# Pairing a minibinder with a strand edge of a PKHD-type hydroxylase

An exposed β-strand offers backbone hydrogen bonds that almost any sequence could supply, so the chemical problem lies in matching the side chains around it. In the PKHD-type hydroxylase PCC8801_2196 from Rippkaea orientalis, such a strand runs between helices and neighboring strands that mix greasy and charged residues. Our 63-residue minibinder has to suit both kinds. Nothing here has been assayed: the structures and all effects on binding are computed predictions.

Target sequence: MILTINEVLTSSELNKLLDGLSRAPFVDGKTTAGWHAKLVKNTVQLDKNSQEWKKAENIVKTALDRNMLLKMAVLPKRIHSLLFSRYETGMSYGSHVDNGFMGGQEFWRSDVSFTLFLTSPDSYKGGELVIEMTEGERIYKLEAGSMIVYPSSFLHRVETVTDGVRLVVVGWIESLVRDPSEREFLFDLDTVRRSIFTKEGKSLEFDILSKTYANLLRKWGK

Starting binder: MRRQFFSVDRDLPDPETGEPVFERQYYAAITPDDDSLDNVRIELLGSVRDGEDPSAPLALMSL

A model of the two together, with the target as the first chain:
């Protein structure tokens, strides 16, 4: 299950991020790549030691923490390992899979990957996020302030930027529920029970679905 | 009340062949002013498969 969420950032938050990043120090993106992903990573990213880092991180985490769709669909335990990634003309990221754990000695799971787009798709050429699936490729290039979330288990790449600048936030989410199929089942049950409640209020059907949802969350949650 | 639009890309079995088929489902989430997660409503606006025209659900997302 792959989600695209519109307007995760307000216009004010987006403008603050862009202003803060416009003169911020960017370093070689290979510094955070694993040993095999490093071979295909050609990007720059915000220096984690920079003065701009904490403010940018706080804006993004505040926006994600208020997002009810992330709560319902991803079941976040921890949002971690944020990167502010910039692709200038000629830059790309070849096919790779993300590391299963992050945070050094903390061993945070990467259950879900996200990309929050900061530059308009009309302001640059190329730079599509491509998710490589058995049935074919899925291509994403979202509006500024919009976000994609997807299971970290997929091979993916970023096509070469041929003009302009692609600026994104990427990060990872440790979910309360590890299995992407189980998260999809919980989301579907939650969607249906909310629909029934909207139509009928409290009912036997709503109560049975709510019981089933809560017990599956207890069964699968960690 | 706030509206937030989202889409879900899924692999669903074709009822006739059983083969996985990609489907994009378009939704609105309606969050009450009190930000209660329990009171969030989800409305399906429409869905498309590969090669189908998404104009109808996309028009609802621009309201």
């Amino acid at each position: 299950m792959i989600l695209t969420i519109n307007e995760v950032l307000t216009s004010s938050e987006l403008n603050k991020l862009l202003d803060g990043l416009s003169r911020a120090p960017f370093v070689d993106g290979k510094t955070t790549a694993g040993w095999h992903a490093k071979l295909v990573k050609n990007t720059v990213q915000l220096d984690k030691n920079s003065q701009e880092w904490k403010k940018a991180e706080n804006i993004v985490k505040t926006a994600l923490d208020r997002n009810m769709l992330l709560k319902m669909a991803v079941l976040p335990k921890r949002i971690h390992s944020l990167l502010f990634s910039r692709y200038e003309t000629g830059m790309s990221y070849g096919s790779h899979v993300d590391n299963g754990f992050m945070g050094g000695q903390e061993f945070w799971r990467s259950d879900v990957s996200f990309t929050l787009f900061l530059t308009s798709p009309d302001s640059y050429k190329g730079g599509e996020l491509v998710i490589e699936m058995t049935e074919g490729e899925r291509i994403y290039k979202l509006e500024a302030g919009s976000m994609i979330v997807y299971p970290s288990s997929f091979l993916h790449r970023v096509e070469t930027v041929t003009d302009g600048v692609r600026l994104v936030v990427v990060g990872w989410i440790e979910s309360l529920v590890r299995d992407p199929s189980e998260r999809e089942f919980l989301f579907d049950l939650d969607t249906v029970r909310r629909s029934i409640f909207t139509k009928e209020g409290k009912s036997l059907e709503f109560d049975i679905l709510s019981k089933t949802y809560a017990n599956l969350l207890r069964k699968w949650g960690k | 009340m706030r509206r937030q639009f989202f889409s879900v890309d899924r692999d669903l079995p074709d009822p006739e062949t059983g083969e996985p088929v990609f489907e994009r489902q378009y939704y609105a989430a309606i969050t009450p002013d009190d930000d209660s997660l329990d009171n969030v409503r989800i409305e399906l606006l429409g869905s498309v498969r590969d090669g189908e025209d998404p104009s109808a659900p996309l028009a609802l997302m621009s309201l």

The binder's first strand pairs with target Ile2, Thr4 and Asn6. Each mutant is built on the current lead, the best design up to that point, and judged against it.

## The paired strand and its flanks

The first mutant combines F5Y and R24K. Binder Phe5 shares a backbone hydrogen bond with target Asn6 and rests against it, while Arg24, on the binder's second strand, grazes target Tyr140. Predicted binding after these substitutions is weaker, so the starting design stays. Tyr5 keeps both interactions and Lys24 has no lasting contact, but this mutant alone cannot apportion the loss.

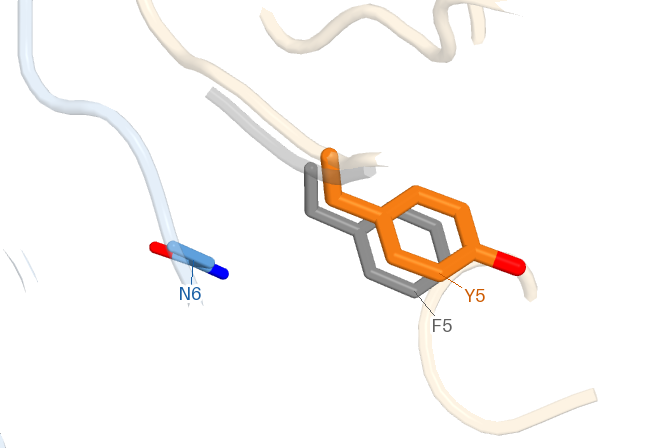
F5Y beside target Asn6, with the old side chain in gray, the new one in orange and target residues in blue. Each close-up shows one of several predicted models, with close polar atoms joined by dashes; the text follows the consensus of the predictions, so the two can differ.

Next come D11Y and T31I. Binder Asp11, on the first strand, sits near the like charge of target Glu135, and Thr31, on the second, just reaches target Met68. What the pair produces in the model is slightly tighter binding, and both are carried forward. Tyr11 lies against target Met133, Glu135 and Arg138, and Ile31 settles onto Met68. Relief of repulsion and added packing could each contribute.

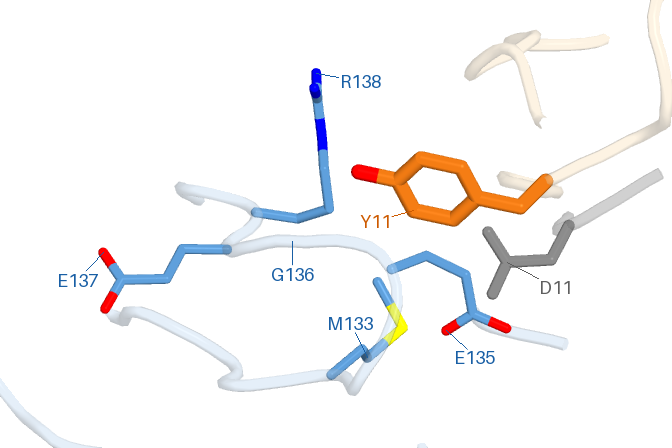
D11Y with target Met133, Glu135, Gly136, Glu137 and Arg138.

F5N replaces the ring beside target Asn6, while D35N neutralizes a binder loop residue that leans on target Met68. Computed affinity following the two turns out essentially unchanged, and neither is kept. Asn5 loses the packing but retains the backbone bond, and Asn35 only skims Met68. The main chain may be what matters at position 5.

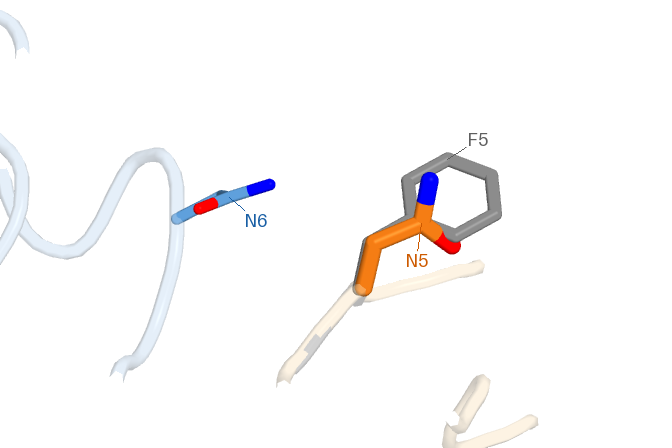
F5N next to target Asn6.

The same substitution beside target Asn6, F5N, is now paired with P20L, at a second-strand proline that has no persistent target contact in this lead. Predicted binding is on par with that of the current lead, which stays. Asn5 again holds its backbone bond, and Leu20 merely brushes target Glu135, apparently too lightly to matter.

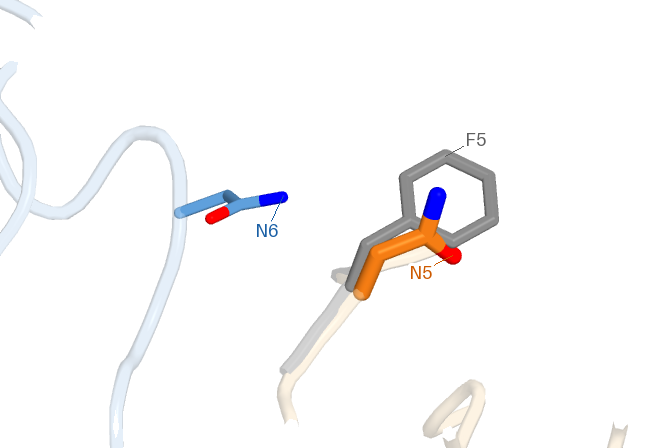
F5N and target Asn6 in close-up.

S7T alters the middle of the paired strand, where binder Ser7 makes a backbone hydrogen bond and a further hydrogen bond to target Thr4. With S7T applied, binding is expected to be enhanced, and this mutant becomes the current lead. Thr7 makes the same bonds, so the contacts do not explain the gain. Threonine is β-branched and favors extended backbones, which may steady the strand for pairing.

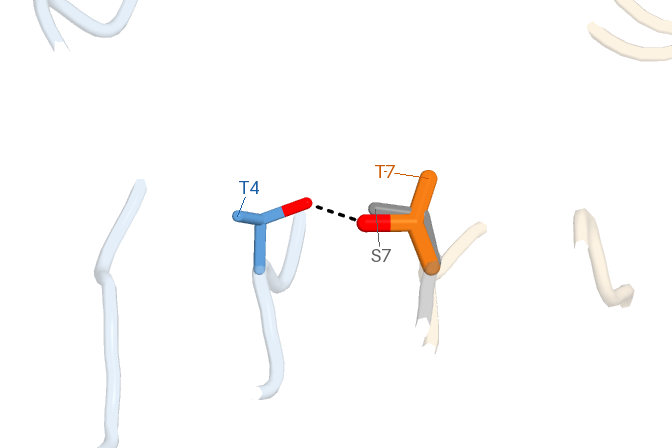
S7T opposite target Thr4.

N39D puts a negative charge on a binder loop residue at the fringe of target Arg194. Modelled binding after N39D is about the same, and it is not adopted. Asp39 remains just as peripheral and forms no salt bridge.

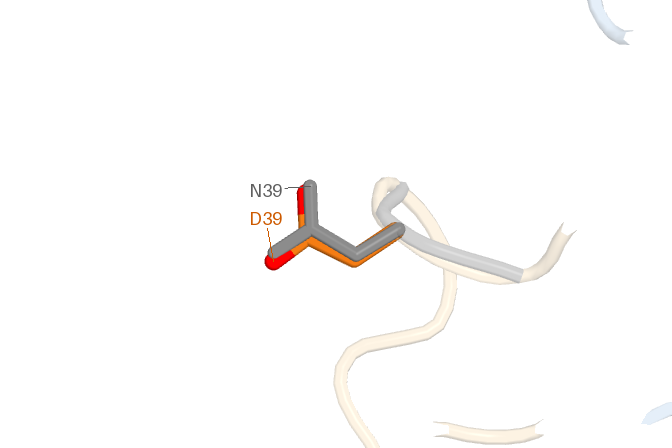
N39D, with no target residue near enough to be drawn.

## Around the target's N-terminus and helical face

V8I and R10Q both fall on the binder's first strand, where Val8 contacts target Met1 and Arg10 forms salt bridges with target Glu184 and Asp188. What they produce is essentially unaltered predicted binding, so the lead stands. Ile8 additionally reaches target Phe187, while Gln10 gives up both bridges. Either the bridges are worth little or the added packing offsets their loss.

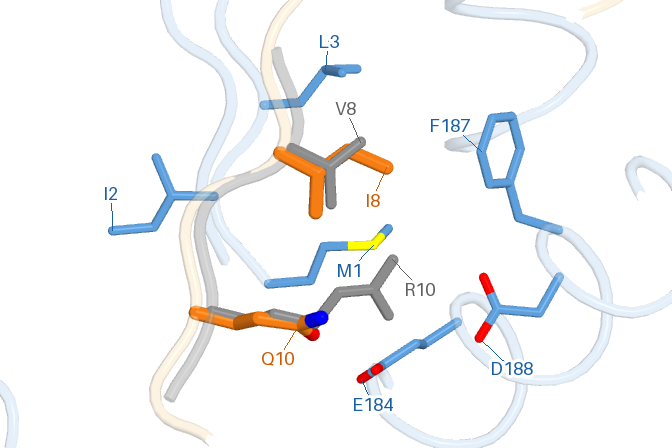
V8I and R10Q among target Met1, Ile2, Leu3, Glu184, Phe187 and Asp188.

D9I and I42Y change separate patches. Binder Asp9 pairs with the backbone of target Ile2 and both touches and hydrogen-bonds to target Tyr140; Ile42, on the binder's third strand, sits on target Met72 and Thr191. Predicted affinity turns out lower, and the mutant is set aside. Ile9 keeps only the backbone bond, while Tyr42 adds contacts with target Phe187 and Arg194. The lost polar interaction, crowding by the larger ring, or both could be responsible.

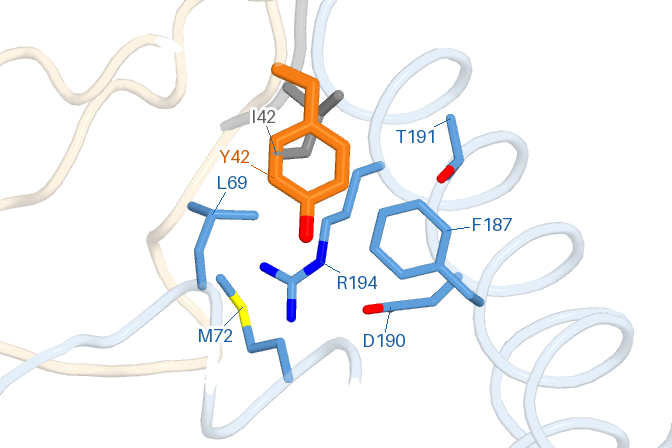
I42Y with target Leu69, Met72, Phe187, Asp190, Thr191 and Arg194.

V8F enlarges the side chain on target Met1, and R24M removes the charge that lightly touches target Tyr140. Computed binding is worse than that of the current lead, and both are dropped. Phe8 spans target Met1, Leu3 and Phe187, Met24 grazes target Arg138, and binder Tyr11 loses target Met133. The ring may be too bulky, although both mutants that replace binder Arg24 fare worse.

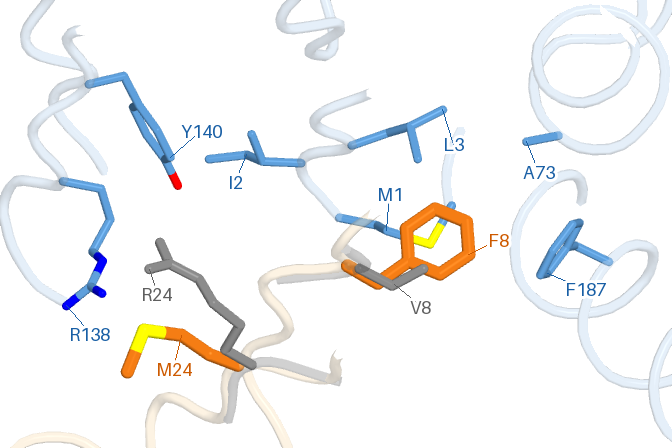
V8F and R24M with target residues including Met1, Leu3, Arg138, Tyr140 and Phe187.

D9V replaces the partner of target Tyr140, and V40L lengthens a binder loop residue nestled against target Met68 and Met72. With these applied, predicted binding is sharply reduced, and the lead is retained. Both positions keep their backbone bonds, to target Ile2 and Arg194 respectively, but Val9 loses Tyr140 and Leu40 loses both methionines. Giving up two side-chain footholds at once may explain the size of the drop.

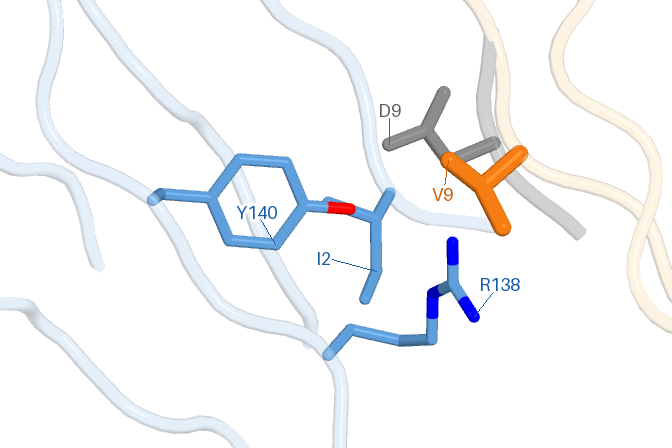
D9V near target Ile2, Arg138 and Tyr140.

## The aromatic residues of the binder's sheet

F5Y now appears alone, at the ring lying against target Asn6. Predicted binding after F5Y is about the same, so the lead keeps phenylalanine. Tyr5 preserves the backbone bond and rests on Asn6. This points to R24K as the liability in the first mutant, though the background has since changed and binder Arg24's sparse contacts offer no clear reason.

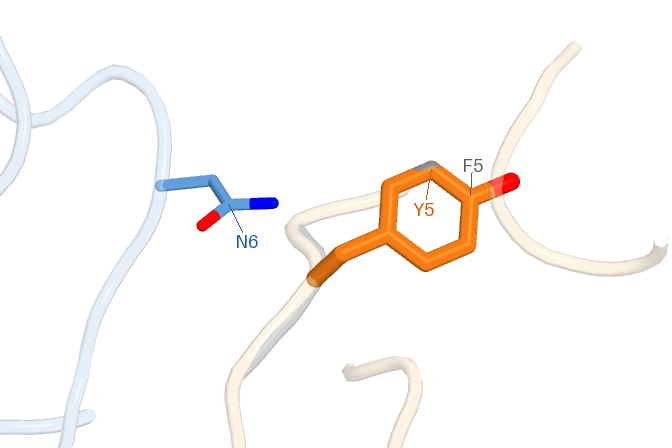
F5Y alongside target Asn6.

F6I changes the neighboring binder ring, which faces a hydrophobic patch of target Ile5, Leu69 and Phe187. What F6I produces in the model is weaker binding, and it is discarded. Ile6 touches target Leu3, Ile5 and Leu69 but no longer Phe187. The patch probably needs the reach of an aromatic ring as well as its hydrophobicity.

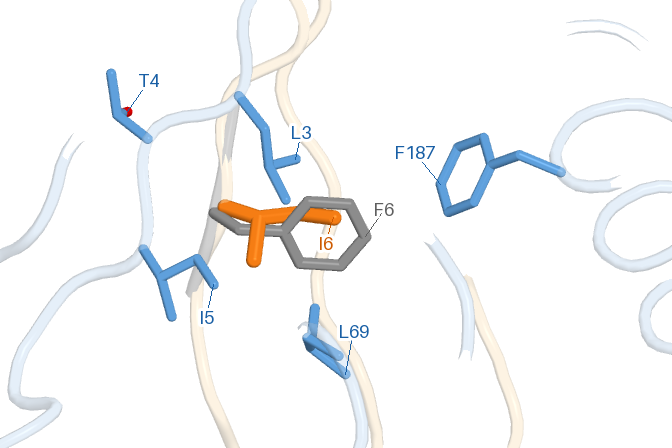
F6I among target Leu3, Thr4, Ile5, Leu69 and Phe187.

F22Q replaces a second-strand ring that lies against target Arg138. Computed affinity following F22Q turns out lower, so Phe22 stays. Gln22 still contacts Arg138 and even hydrogen-bonds to it, but binder Tyr11 and Pro20 lose their packing with target Met133 and Glu135, respectively. A flat ring suits a guanidinium group and may organize this corner in a way that a flexible amide cannot.

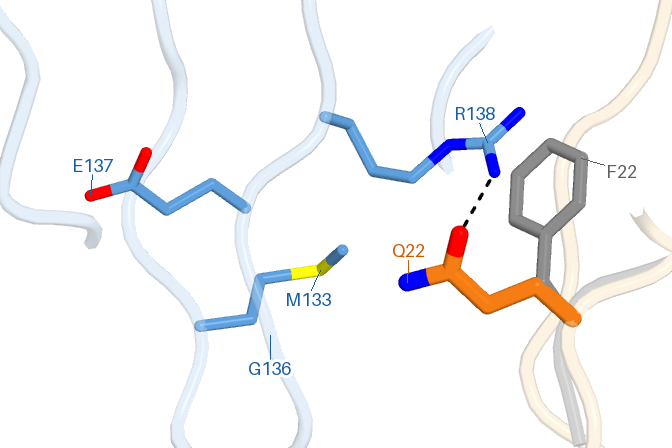
F22Q with target Met133, Gly136, Glu137 and Arg138.

F5Y and F6Y together add hydroxyls to the ring beside target Asn6 and the ring on target Ile5, Leu69 and Phe187. Predicted binding is better than that of the current lead, and the double mutant takes its place. Both tyrosines keep those partners, and binder Gln4 gains a hydrogen bond to target Asn67. Since F5Y alone is neutral on the same background, F6Y is the likely source, alone or in concert with it. The contacts leave the mechanism open, because the Gln4 bond also appears in mutants that fare worse.

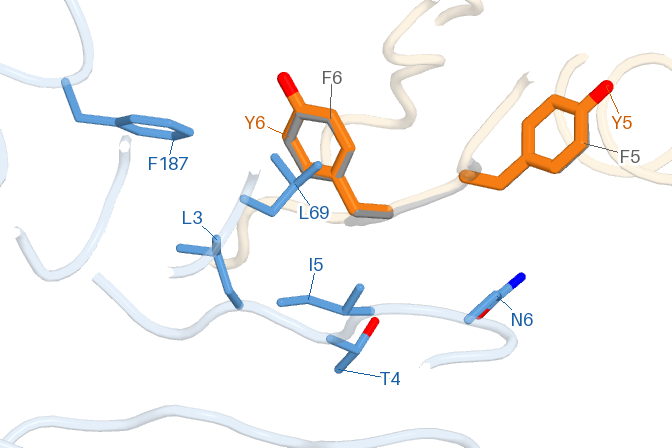
F6Y and F5Y with target Leu3, Thr4, Ile5, Asn6, Leu69 and Phe187.

## The rim of the interface

M61E puts an acid on the binder's helix, where Met61 makes only glancing contact with target Asn6. With M61E applied, binding is expected to be maintained, and the lead is unchanged. Glu61 has no stable contact, consistent with a position outside the working interface.

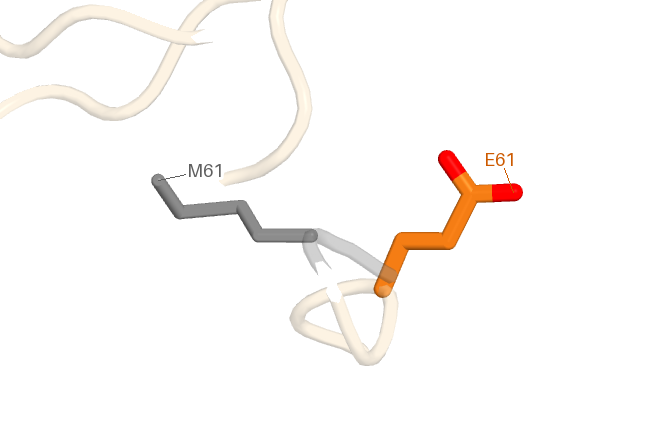
M61E, with the old binder superposed on the new pose and no target residue close enough to draw.

L37I reshapes a binder loop residue that touches target Met68, Lys71 and Met72 and bonds through its backbone to target Arg194. Modelled binding after L37I is about the same, and leucine is retained. Ile37 reproduces all these interactions, so this surface seems indifferent to where the side chain branches.

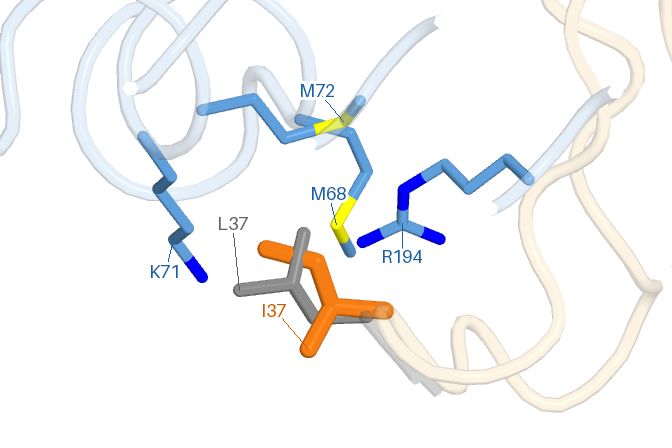
L37I against target Met68, Lys71, Met72 and Arg194.

L37D puts a charge at that same position on the target's methionines, and P20L replaces a binder proline now resting on target Glu135. Predicted binding is on par with that of the current lead, and neither is taken up. Leu20 keeps the Glu135 contact, but Asp37 lets go of the target. Binder Asp38 picks up a backbone bond to target Arg194 and binder Ala29 meets target Leu69, which may compensate. Leu37 looks more dispensable than its contacts suggest.

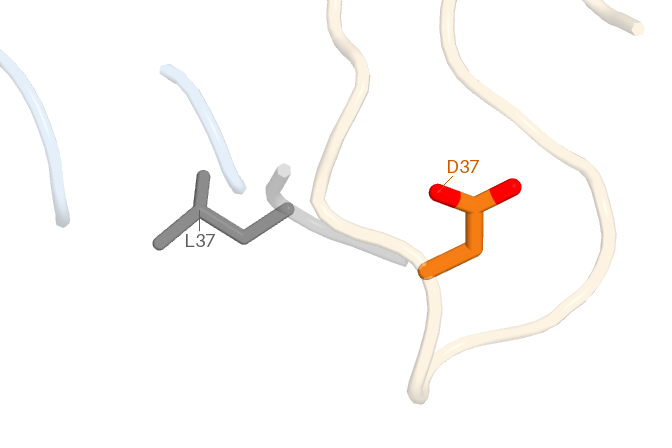
L37D, with the old binder overlaid on the new pose and no target residue within drawing range.

D9F and F22D replace the binder's acid at target Ile2 and Tyr140 and its ring at target Arg138. Computed affinity following the pair turns out lower, and the lead holds. Phe9 touches target Ile2, Thr4 and Tyr140 but loses the hydrogen bond to Tyr140. Asp22 forms a salt bridge with Arg138, while binder Tyr11 comes away from target Met133 and Arg138. Either substitution could be costly, as both echo earlier losses at these positions.

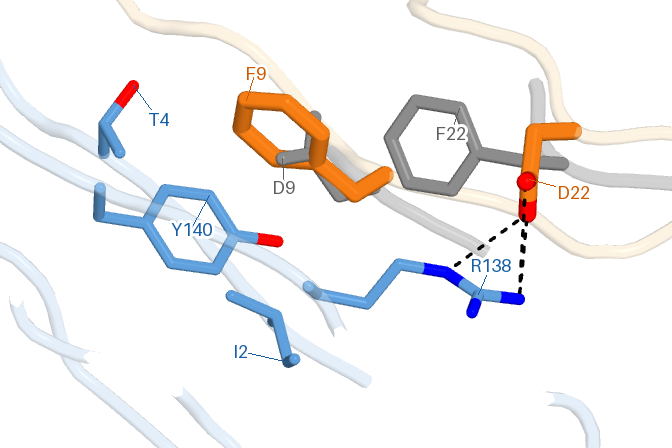
D9F and F22D with target Ile2, Thr4, Arg138 and Tyr140.

## The interface as a whole

The best design is the lead formed by F5Y and F6Y, which also carries S7T, D11Y and T31I. It is predicted to bind far better than the start, and its interface is modelled with confidence.

Final binder: MRRQYYTVDRYLPDPETGEPVFERQYYAAIIPDDDSLDNVRIELLGSVRDGEDPSAPLALMSL

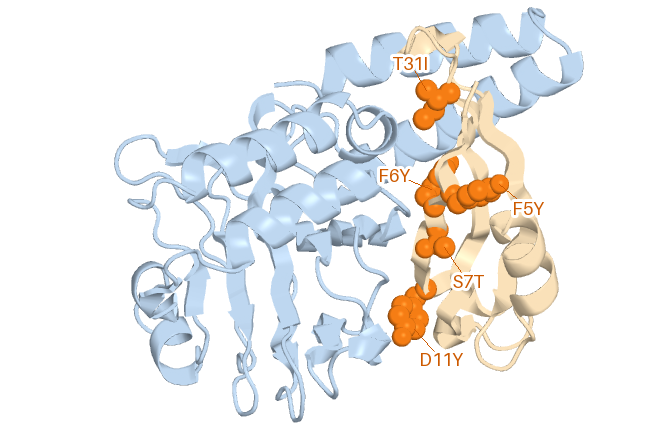
The whole final complex, with the target in pale blue, the binder in pale orange and side chains that differ from the start as orange spheres.

The predictions favor a binder strand that pairs through positions 5, 7 and 9. Position 5 is permissive, position 7 prefers threonine to serine, and position 6 wants an aromatic ring, best as tyrosine, reaching target Phe187. Around target Arg138 they favor phenylalanine at binder position 22, even over a side chain that adds a hydrogen bond. Binder Tyr11 and Ile31 together bring a small predicted gain, removing an acid near target Glu135 and adding packing at target Met68.

The case for keeping binder Asp9, which bonds to target Tyr140, and Arg24 is less direct: every mutant replacing either fares worse, but each carries a second substitution. The same caution applies to keeping compact aliphatic residues at positions 8, 40 and 42, where the mutants containing phenylalanine, leucine and tyrosine, respectively, are disfavored. Positions 20, 35, 37, 39 and 61 tolerate what is tried there. Above all, the predictions argue against trading away the rings at 6 and 22, or assuming that more bulk or another salt bridge will improve the fit.